# Fitting a minibinder to the helices of an ANTAR domain

A surface built from helices poses a mixed chemical problem. Its exposed hydrocarbon needs covering by side chains of matching shape, while the polar groups in between need partners to replace the water they lose. The target here was such a surface, on an ANTAR domain-containing protein from Chloroflexota, and the binder was a 90-residue miniprotein. Nothing was measured: all structures and effects below are predictions.

Target sequence: MLGAHEQRSEVARLLSQISSEYEAAQRGLVGLSYGMSQHDFITARMENMGQLHTELQSIVGDVAIAMIADRLNTIHS

Starting binder sequence: SEAEDRALLGEISALLLEQNGKVLEAQRRLGEAPETVDVEEVLAELREYYEQMMAAAARIEDPGLRERNRRVIDTAYRLKTDSLKAIAAN

A model of the two together, with the target as the first chain:
């Protein structure tokens, strides 16, 4: 059973991973696919985005999308 | 109200995940049996999800929350449509 500190760390990890998947997908569109075909690379990024979003939502509920939005906006605000 | 904004966030989250599932299915089918995929039909479906999410976001009362959600909806939509087009072109 996760305590408050452990849950906060897990949420931070998930948000970091989600942000990284968005960035990786954008890079894959311009040809940075890390030795994989562009198709396989981008499909994997889309799969991971959904899985991570679902996992975050299981922890924090309906506010997951707001946390994702905040994370993606902290670099561009 | 805050409760209404939370319900709208839940609606947007569900639609975003559904949209993600649709683009994933299309991308996988393009790799396996490209003749079974009508790319323009998939793009129209993705747009329909986008419009529903933007309509929900427009109802969010907190202005900062509203704008941030519009940005993520738009970012995800552009990424998904660009990805589908790139894969279909190959």

The binder initially met the target through its first and third helices. The first ran from the target's Ile65 past Met46 to His39, while the third reached Asp70, Tyr22 and Leu29. In each round, a script mutated the working design, meaning the best so far, and the variant was compared with it.

## Round 1: L65Y/R68D/V72A

The L65Y/R68D/V72A variant, altered in the third helix, was predicted to bind far worse and was discarded. It could not be placed reliably on the target. The binder's Arg68 had formed a salt bridge with the target's Asp70, which aspartate would probably repel. Alanine would also cover less of the target's Ile65 and Ala69 than Val72 had. The binder's Leu65 had only grazed the surface, but no mutation could be blamed individually.

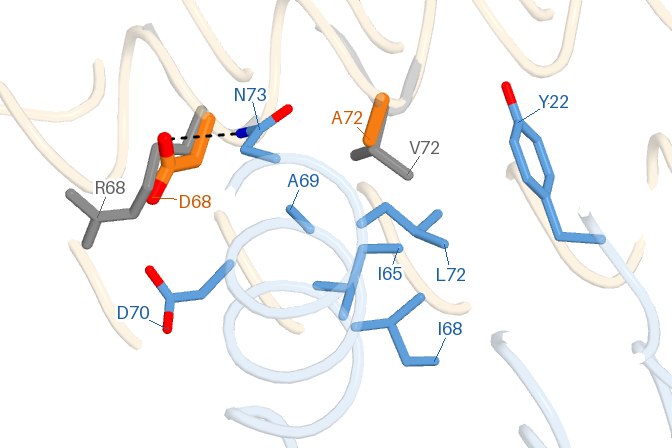
R68D and V72A near the target's Ile65, Ala69 and Asp70, with old side chains in gray, new ones in orange and target residues in blue. The close-ups each come from a single predicted structure, whose polar contacts are dashed; the text counts only contacts that most of the models share.

## Round 2: V72H

V72H, in the third helix, was predicted to strengthen binding and became the working design. Valine had reached the target's Ile65 and Ala69. Histidine kept both, extended to the target's Ile68, Leu72 and Tyr22, and hydrogen-bonded to that tyrosine. A flat ring with polar nitrogens plausibly suited a hydrophobic hollow with a hydroxyl at its edge.

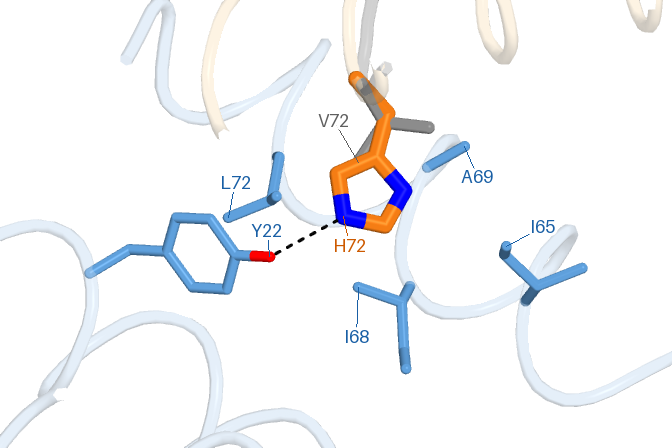
V72H with the target's Tyr22, Ile65, Ile68, Ala69 and Leu72.

## Round 3: H72F

With H72F, the binder was predicted to bind worse, so histidine stayed. Phenylalanine retained the aliphatic neighbors but lost both the contact and the hydrogen bond with the target's Tyr22. The binder's Asn20 also lost its hydrogen bond to the backbone of the target's Met46. Histidine's advantage therefore seemed to involve its polarity or smaller ring.

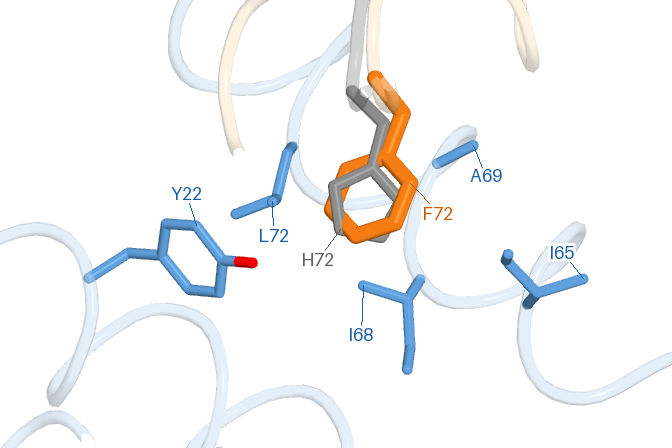
H72F beside the target's Tyr22, Ile68 and Leu72.

## Round 4: G10Y/K80F

G10Y/K80F was expected to reduce affinity sharply and was dropped. In the first helix, Gly10 had skimmed the target's Asp62, and tyrosine found no lasting partner. In the third, Phe80 lay against the target's Met46 as lysine had. Meanwhile, the binder's Ile12 and Leu16 left the target's Ile65, suggesting that the added bulk disturbed the fit.

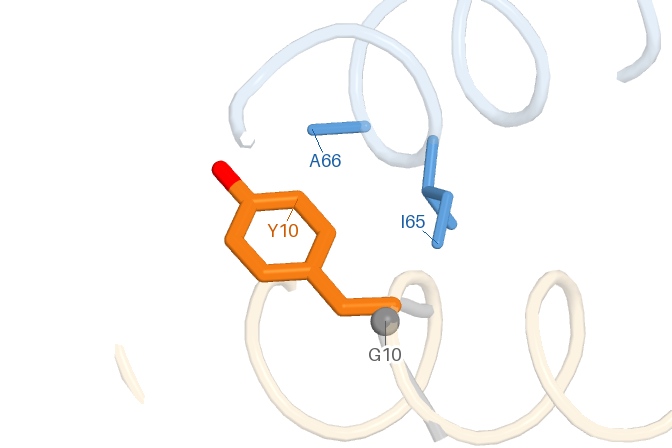
G10Y near the target's Ile65 and Ala66, with the old binder laid onto the new pose.

## Round 5: L9I

L9I, early in the first helix, was far inferior by the score, and leucine was retained. Leu9 had rested on the target's Ile65 and Ala66, whereas isoleucine met Ile65 and Asp62. The binder's Leu17 also lost the target's Gly50. Since the two side chains are isomers, the position probably depended on shape as well as hydrophobicity.

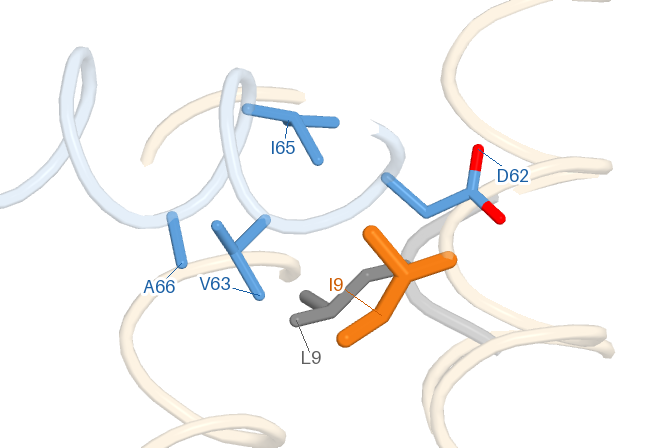
L9I with the target's Asp62, Val63, Ile65 and Ala66.

## Round 6: R6N/V23W

The first-helix pair R6N/V23W was predicted to weaken binding greatly and was rejected. Position 6 stayed on the fringe, near the target's Asp62. Tryptophan spread from valine's partner, the target's Met46, onto Ile42 and Thr43, but the binder's Gln27 lost its hold on Thr43 and Met46. The large ring may have crowded out its neighbor.

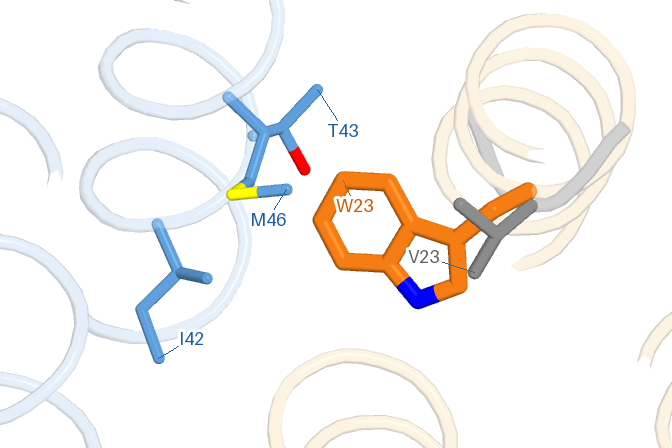
V23W against the target's Ile42, Thr43 and Met46.

## Round 7: A76V/I87L

A design carrying A76V/I87L in the third helix was predicted to bind much worse and was set aside. Ala76 had brushed the target's Tyr22, while valine made no persistent contact. Leu87 met the target's His39 just as isoleucine had. Across the interface, the binder's Asn20 lost its hydrogen bond, but the modest local changes did not explain so large a penalty.

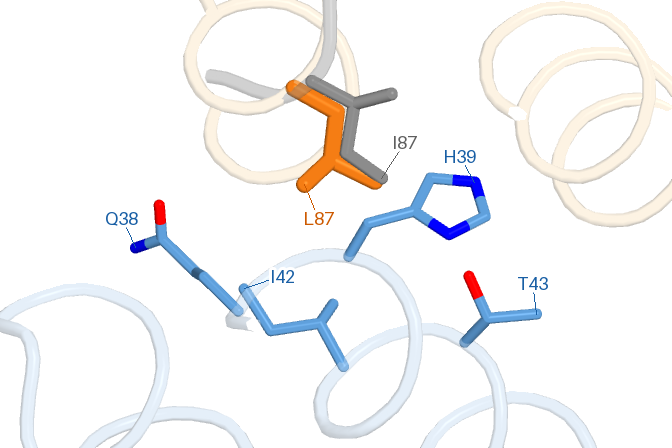
I87L near the target's Gln38, His39 and Ile42.

## Round 8: Q27S

Q27S, late in the first helix, left predicted binding about the same and was not adopted. Glutamine had hydrogen-bonded to the target's Thr43, touched Met46 and shared a backbone hydrogen bond with His39. Serine kept those bonds and added another to His39 but no longer reached Met46. The polar gain may have offset the lost packing.

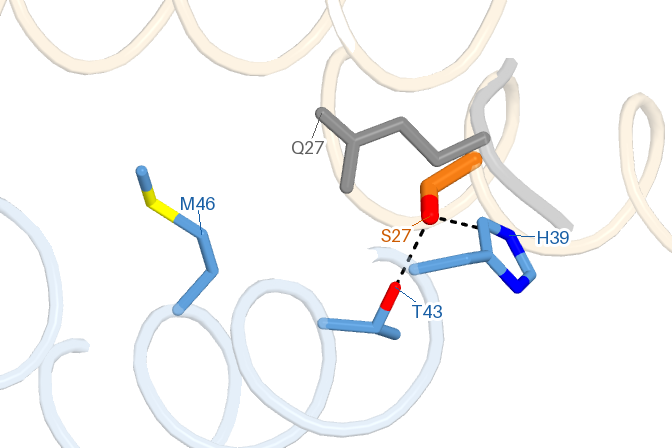
Q27S with the target's His39, Thr43 and Met46.

## Round 9: L24I

By the score, L24I in the first helix was roughly level with the working design, which stood unchanged. Isoleucine kept leucine's contacts with the target's Met46 and Glu47 and gave up Thr43, which the binder's Arg28 picked up. This position appeared more forgiving of altered branching than position 9.

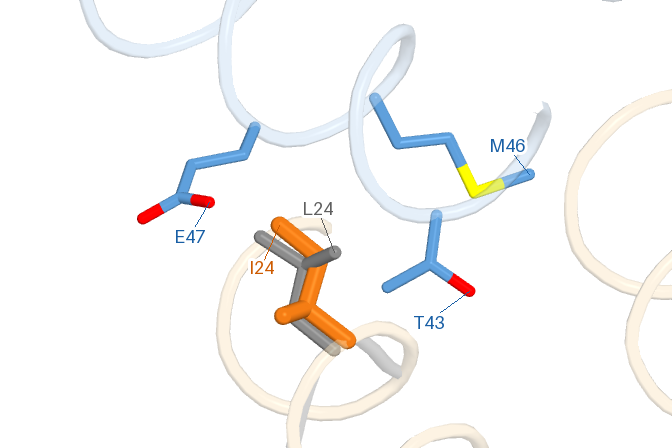
L24I beside the target's Thr43, Met46 and Glu47.

## Round 10: L9T/L16Q/N20G

L9T/L16Q/N20G was expected to reduce affinity severely and went no further. No dependable complex emerged. Both leucines had covered the target's Ile65, a job for which polar replacements are poorly suited. Glycine removed the side chain that bonded to the backbone of the target's Met46 and may also have loosened the first helix. These effects could not be separated.

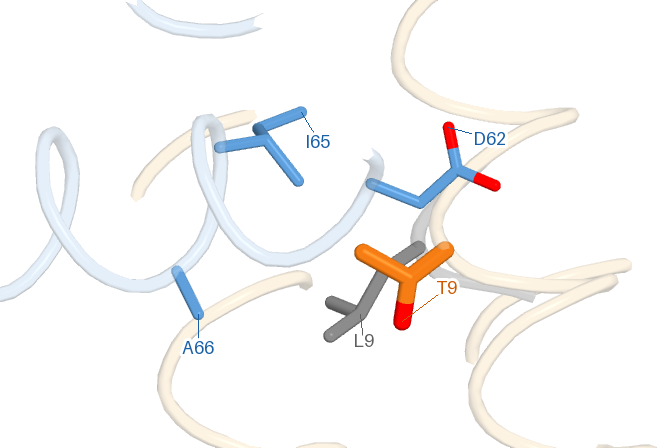
L9T near the target's Asp62, Ile65 and Ala66.

## Round 11: L79F

L79F, in the third helix, was predicted to weaken binding substantially, so leucine remained. It had nestled among the target's Tyr22, Ala25, Gln26 and Met49. Phenylalanine traded Tyr22 and Met49 for Leu29 and Met46, and the binder's His72 and Asn20 lost their hydrogen bonds. The rigid ring probably could not settle into leucine's space.

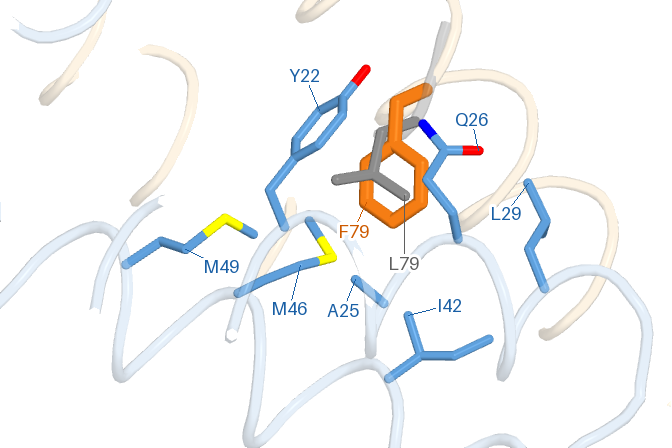
L79F among the target's Tyr22, Ala25, Gln26, Leu29, Met46 and Met49.

## Round 12: L24R/I87V

The L24R/I87V variant proved far inferior by the score and was abandoned. Arg24 touched the target's Glu47 without forming a salt bridge and let go of leucine's other partners, Thr43 and Met46. Val87 still met the target's His39. Lost hydrophobic cover on Met46 was a plausible cause, although the valine may have contributed.

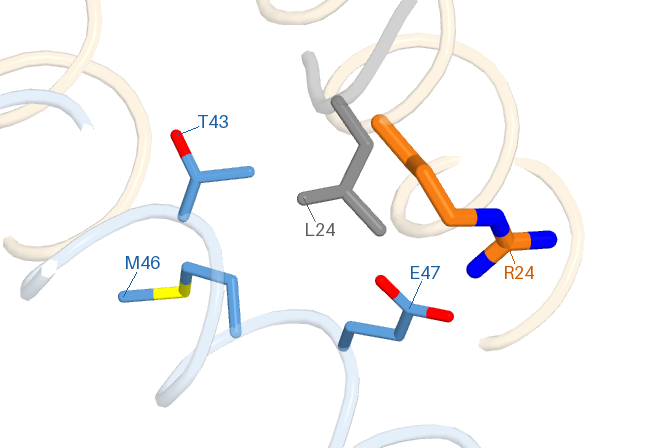
L24R with the target's Thr43, Met46 and Glu47.

## Round 13: L9R

With L9R alone, the binder was predicted to bind far worse, and leucine again stayed. The model gave no trustworthy binding arrangement. Although the target's acidic Asp62 was nearby, a long, charged side chain was presumably a poor substitute for leucine against Ile65 and Ala66.

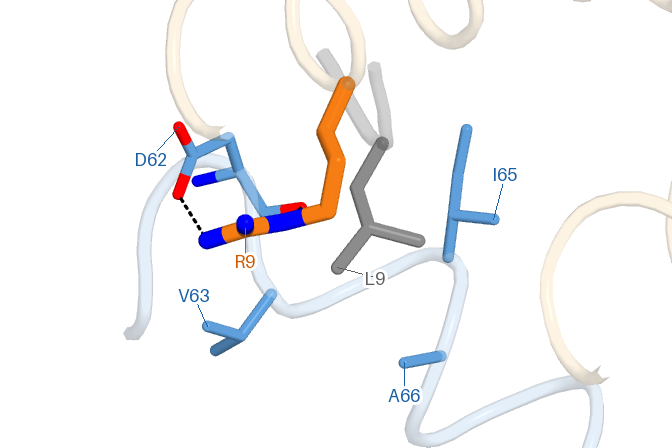
L9R near the target's Asp62, Val63, Ile65 and Ala66.

## Round 14: Q27F/R71Q/S83V

Q27F/R71Q/S83V was predicted to weaken binding markedly and was not kept. Phe27 lay across the target's Ile42, Thr43 and Met46 but forfeited glutamine's hydrogen bond to Thr43. Gln71 lost arginine's hydrogen bond to the target's Asn73. Val83 pressed against the target's Leu29 and Ile42, which serine had only grazed. The added hydrophobic contact apparently failed to pay for the lost bonds or extra bulk.

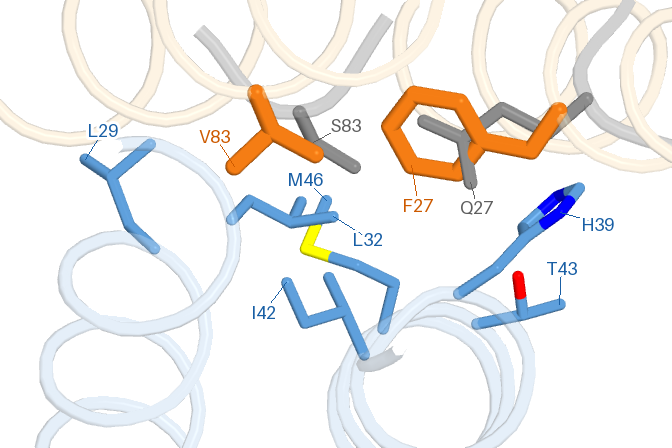
Q27F and S83V with the target's Leu29, His39, Ile42, Thr43 and Met46.

## Round 15: I12E

I12E, in the first helix, was expected to reduce affinity steeply and was discarded. Glutamate still touched the target's Ile65, as isoleucine had, but the binder's His72 lost that residue and Asn20 lost its hydrogen bond. Holding a carboxylate against hydrocarbon likely cost hydration with nothing in return.

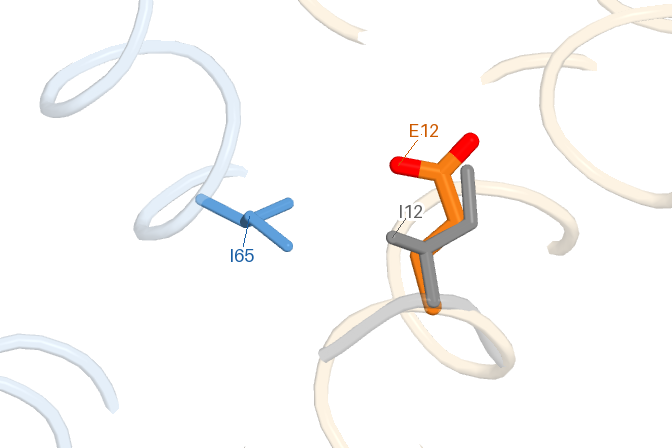
I12E beside the target's Ile65.

## Round 16: L16I/N69I

L16I/N69I was superior by the score and became the working design. In the first helix, Ile16 preserved leucine's contact with the target's Ile65. In the third, the binder's Asn69 had made only glancing contact, while isoleucine settled against the target's Ile65 and Ala66. Fuller cover of this nonpolar patch may have outweighed a lost hydrogen bond between the binder's Ser13 and the target's Gln57, though neither mutation was tested alone.

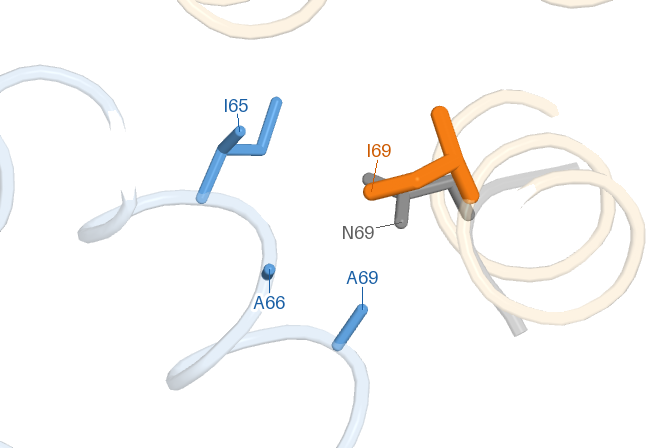
N69I with the target's Ile65, Ala66 and Ala69.

## Round 17: Q27L/R28K/A86V

Q27L/R28K/A86V was expected to enhance affinity and was carried forward. Leu27 kept the backbone hydrogen bond with the target's His39 and exchanged the bond to Thr43 for packing against Thr43 and Met46. Lys28 maintained arginine's salt bridge with the target's Glu47. Val86, in the third helix, engaged the target's Leu29, which alanine had scarcely reached, and the binder's Ser13 regained its bond to Gln57. Moderate aliphatic additions seemed to suit this region, but the credit belonged to the set.

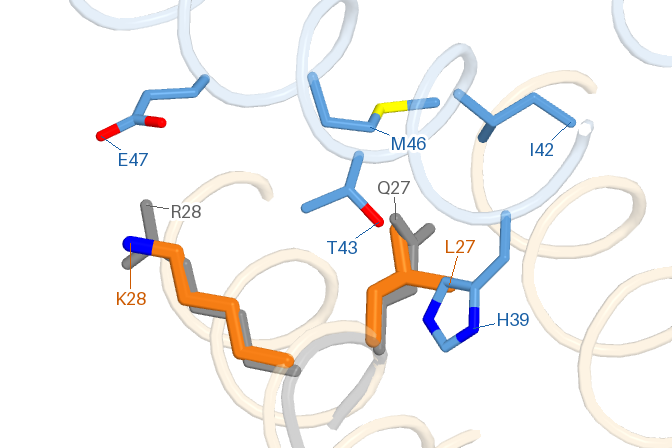
Q27L and R28K with the target's His39, Thr43, Met46 and Glu47.

## Round 18: L65P/I69V

L65P/I69V made little difference to predicted binding and was not adopted. The binder's Leu65 had been marginal, and proline had no regular target partner. Val69 kept the target's Ala66 but lost Ile65, while the binder's Leu9 gained Val63 and Ala66, perhaps compensating. Proline often disrupts helices, yet the pair was tolerated here.

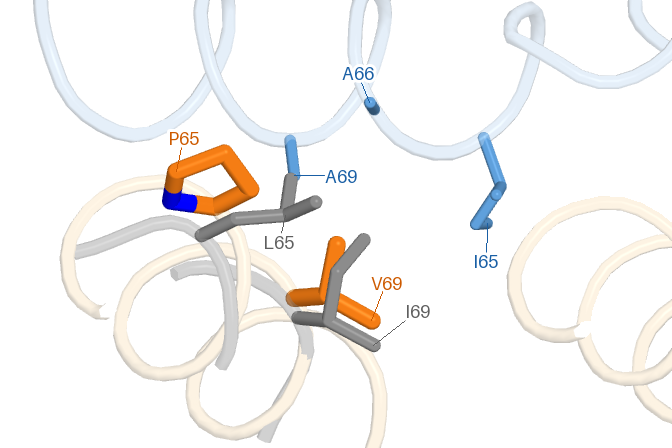
I69V and L65P near the target's Ile65, Ala66 and Ala69.

## The final design

The best design came from round 17 and carried L16I/Q27L/R28K/N69I/V72H/A86V. It was predicted to bind far better than the start, with a confidently modelled interface.

Final binder sequence: SEAEDRALLGEISALILEQNGKVLEALKRLGEAPETVDVEEVLAELREYYEQMMAAAARIEDPGLRERIRRHIDTAYRLKTDSLKVIAAN

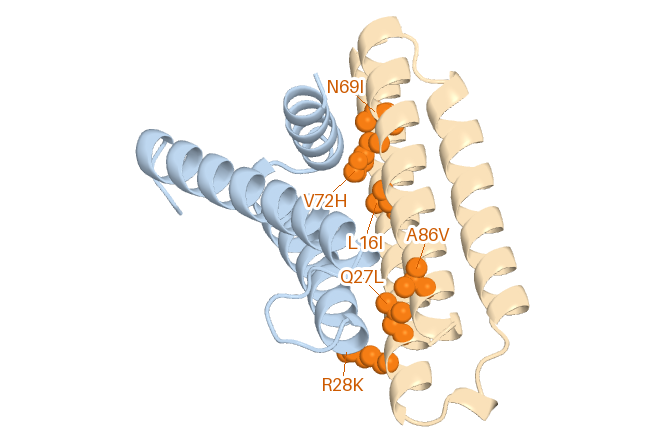
The final complex, with the target in pale blue, the binder in pale orange and side chains that differ from the start as orange spheres.

## What this target wants

The predictions favored aliphatic cover for the target's Ile65, supplied by the binder's Leu9, Ile12, Ile16 and Ile69. Position 9 wanted leucine in particular. Around the target's Met46, they favored Leu24 (or isoleucine) and Leu79, with Leu27 and Val86 belonging to a successful set that added packing on Thr43, Met46 and Leu29.

Histidine was preferred over valine and phenylalanine at binder position 72, beside the target's Tyr22. The final model kept that contact without showing the hydrogen bond, so the bond may be only part of the explanation.

Polar partners completed the interface. The binder's Ser13 bonded to the target's His53 and Gln57, Asn20 to the Met46 backbone, and Arg71 to Asn73, while Lys28 and Arg68 paired with Glu47 and Asp70. Every variant that lost the Asn20 bond was predicted to bind worse, though that loss may simply have signalled a shifted fit.

The predictions argued against charge beside the target's Ile65 and against phenylalanine at binder position 79. Aromatics at binder positions 10, 23, 27 and 80 also accompanied large losses, though only in combinations. Overall, they favored medium-sized side chains that filled gaps without displacing their neighbors.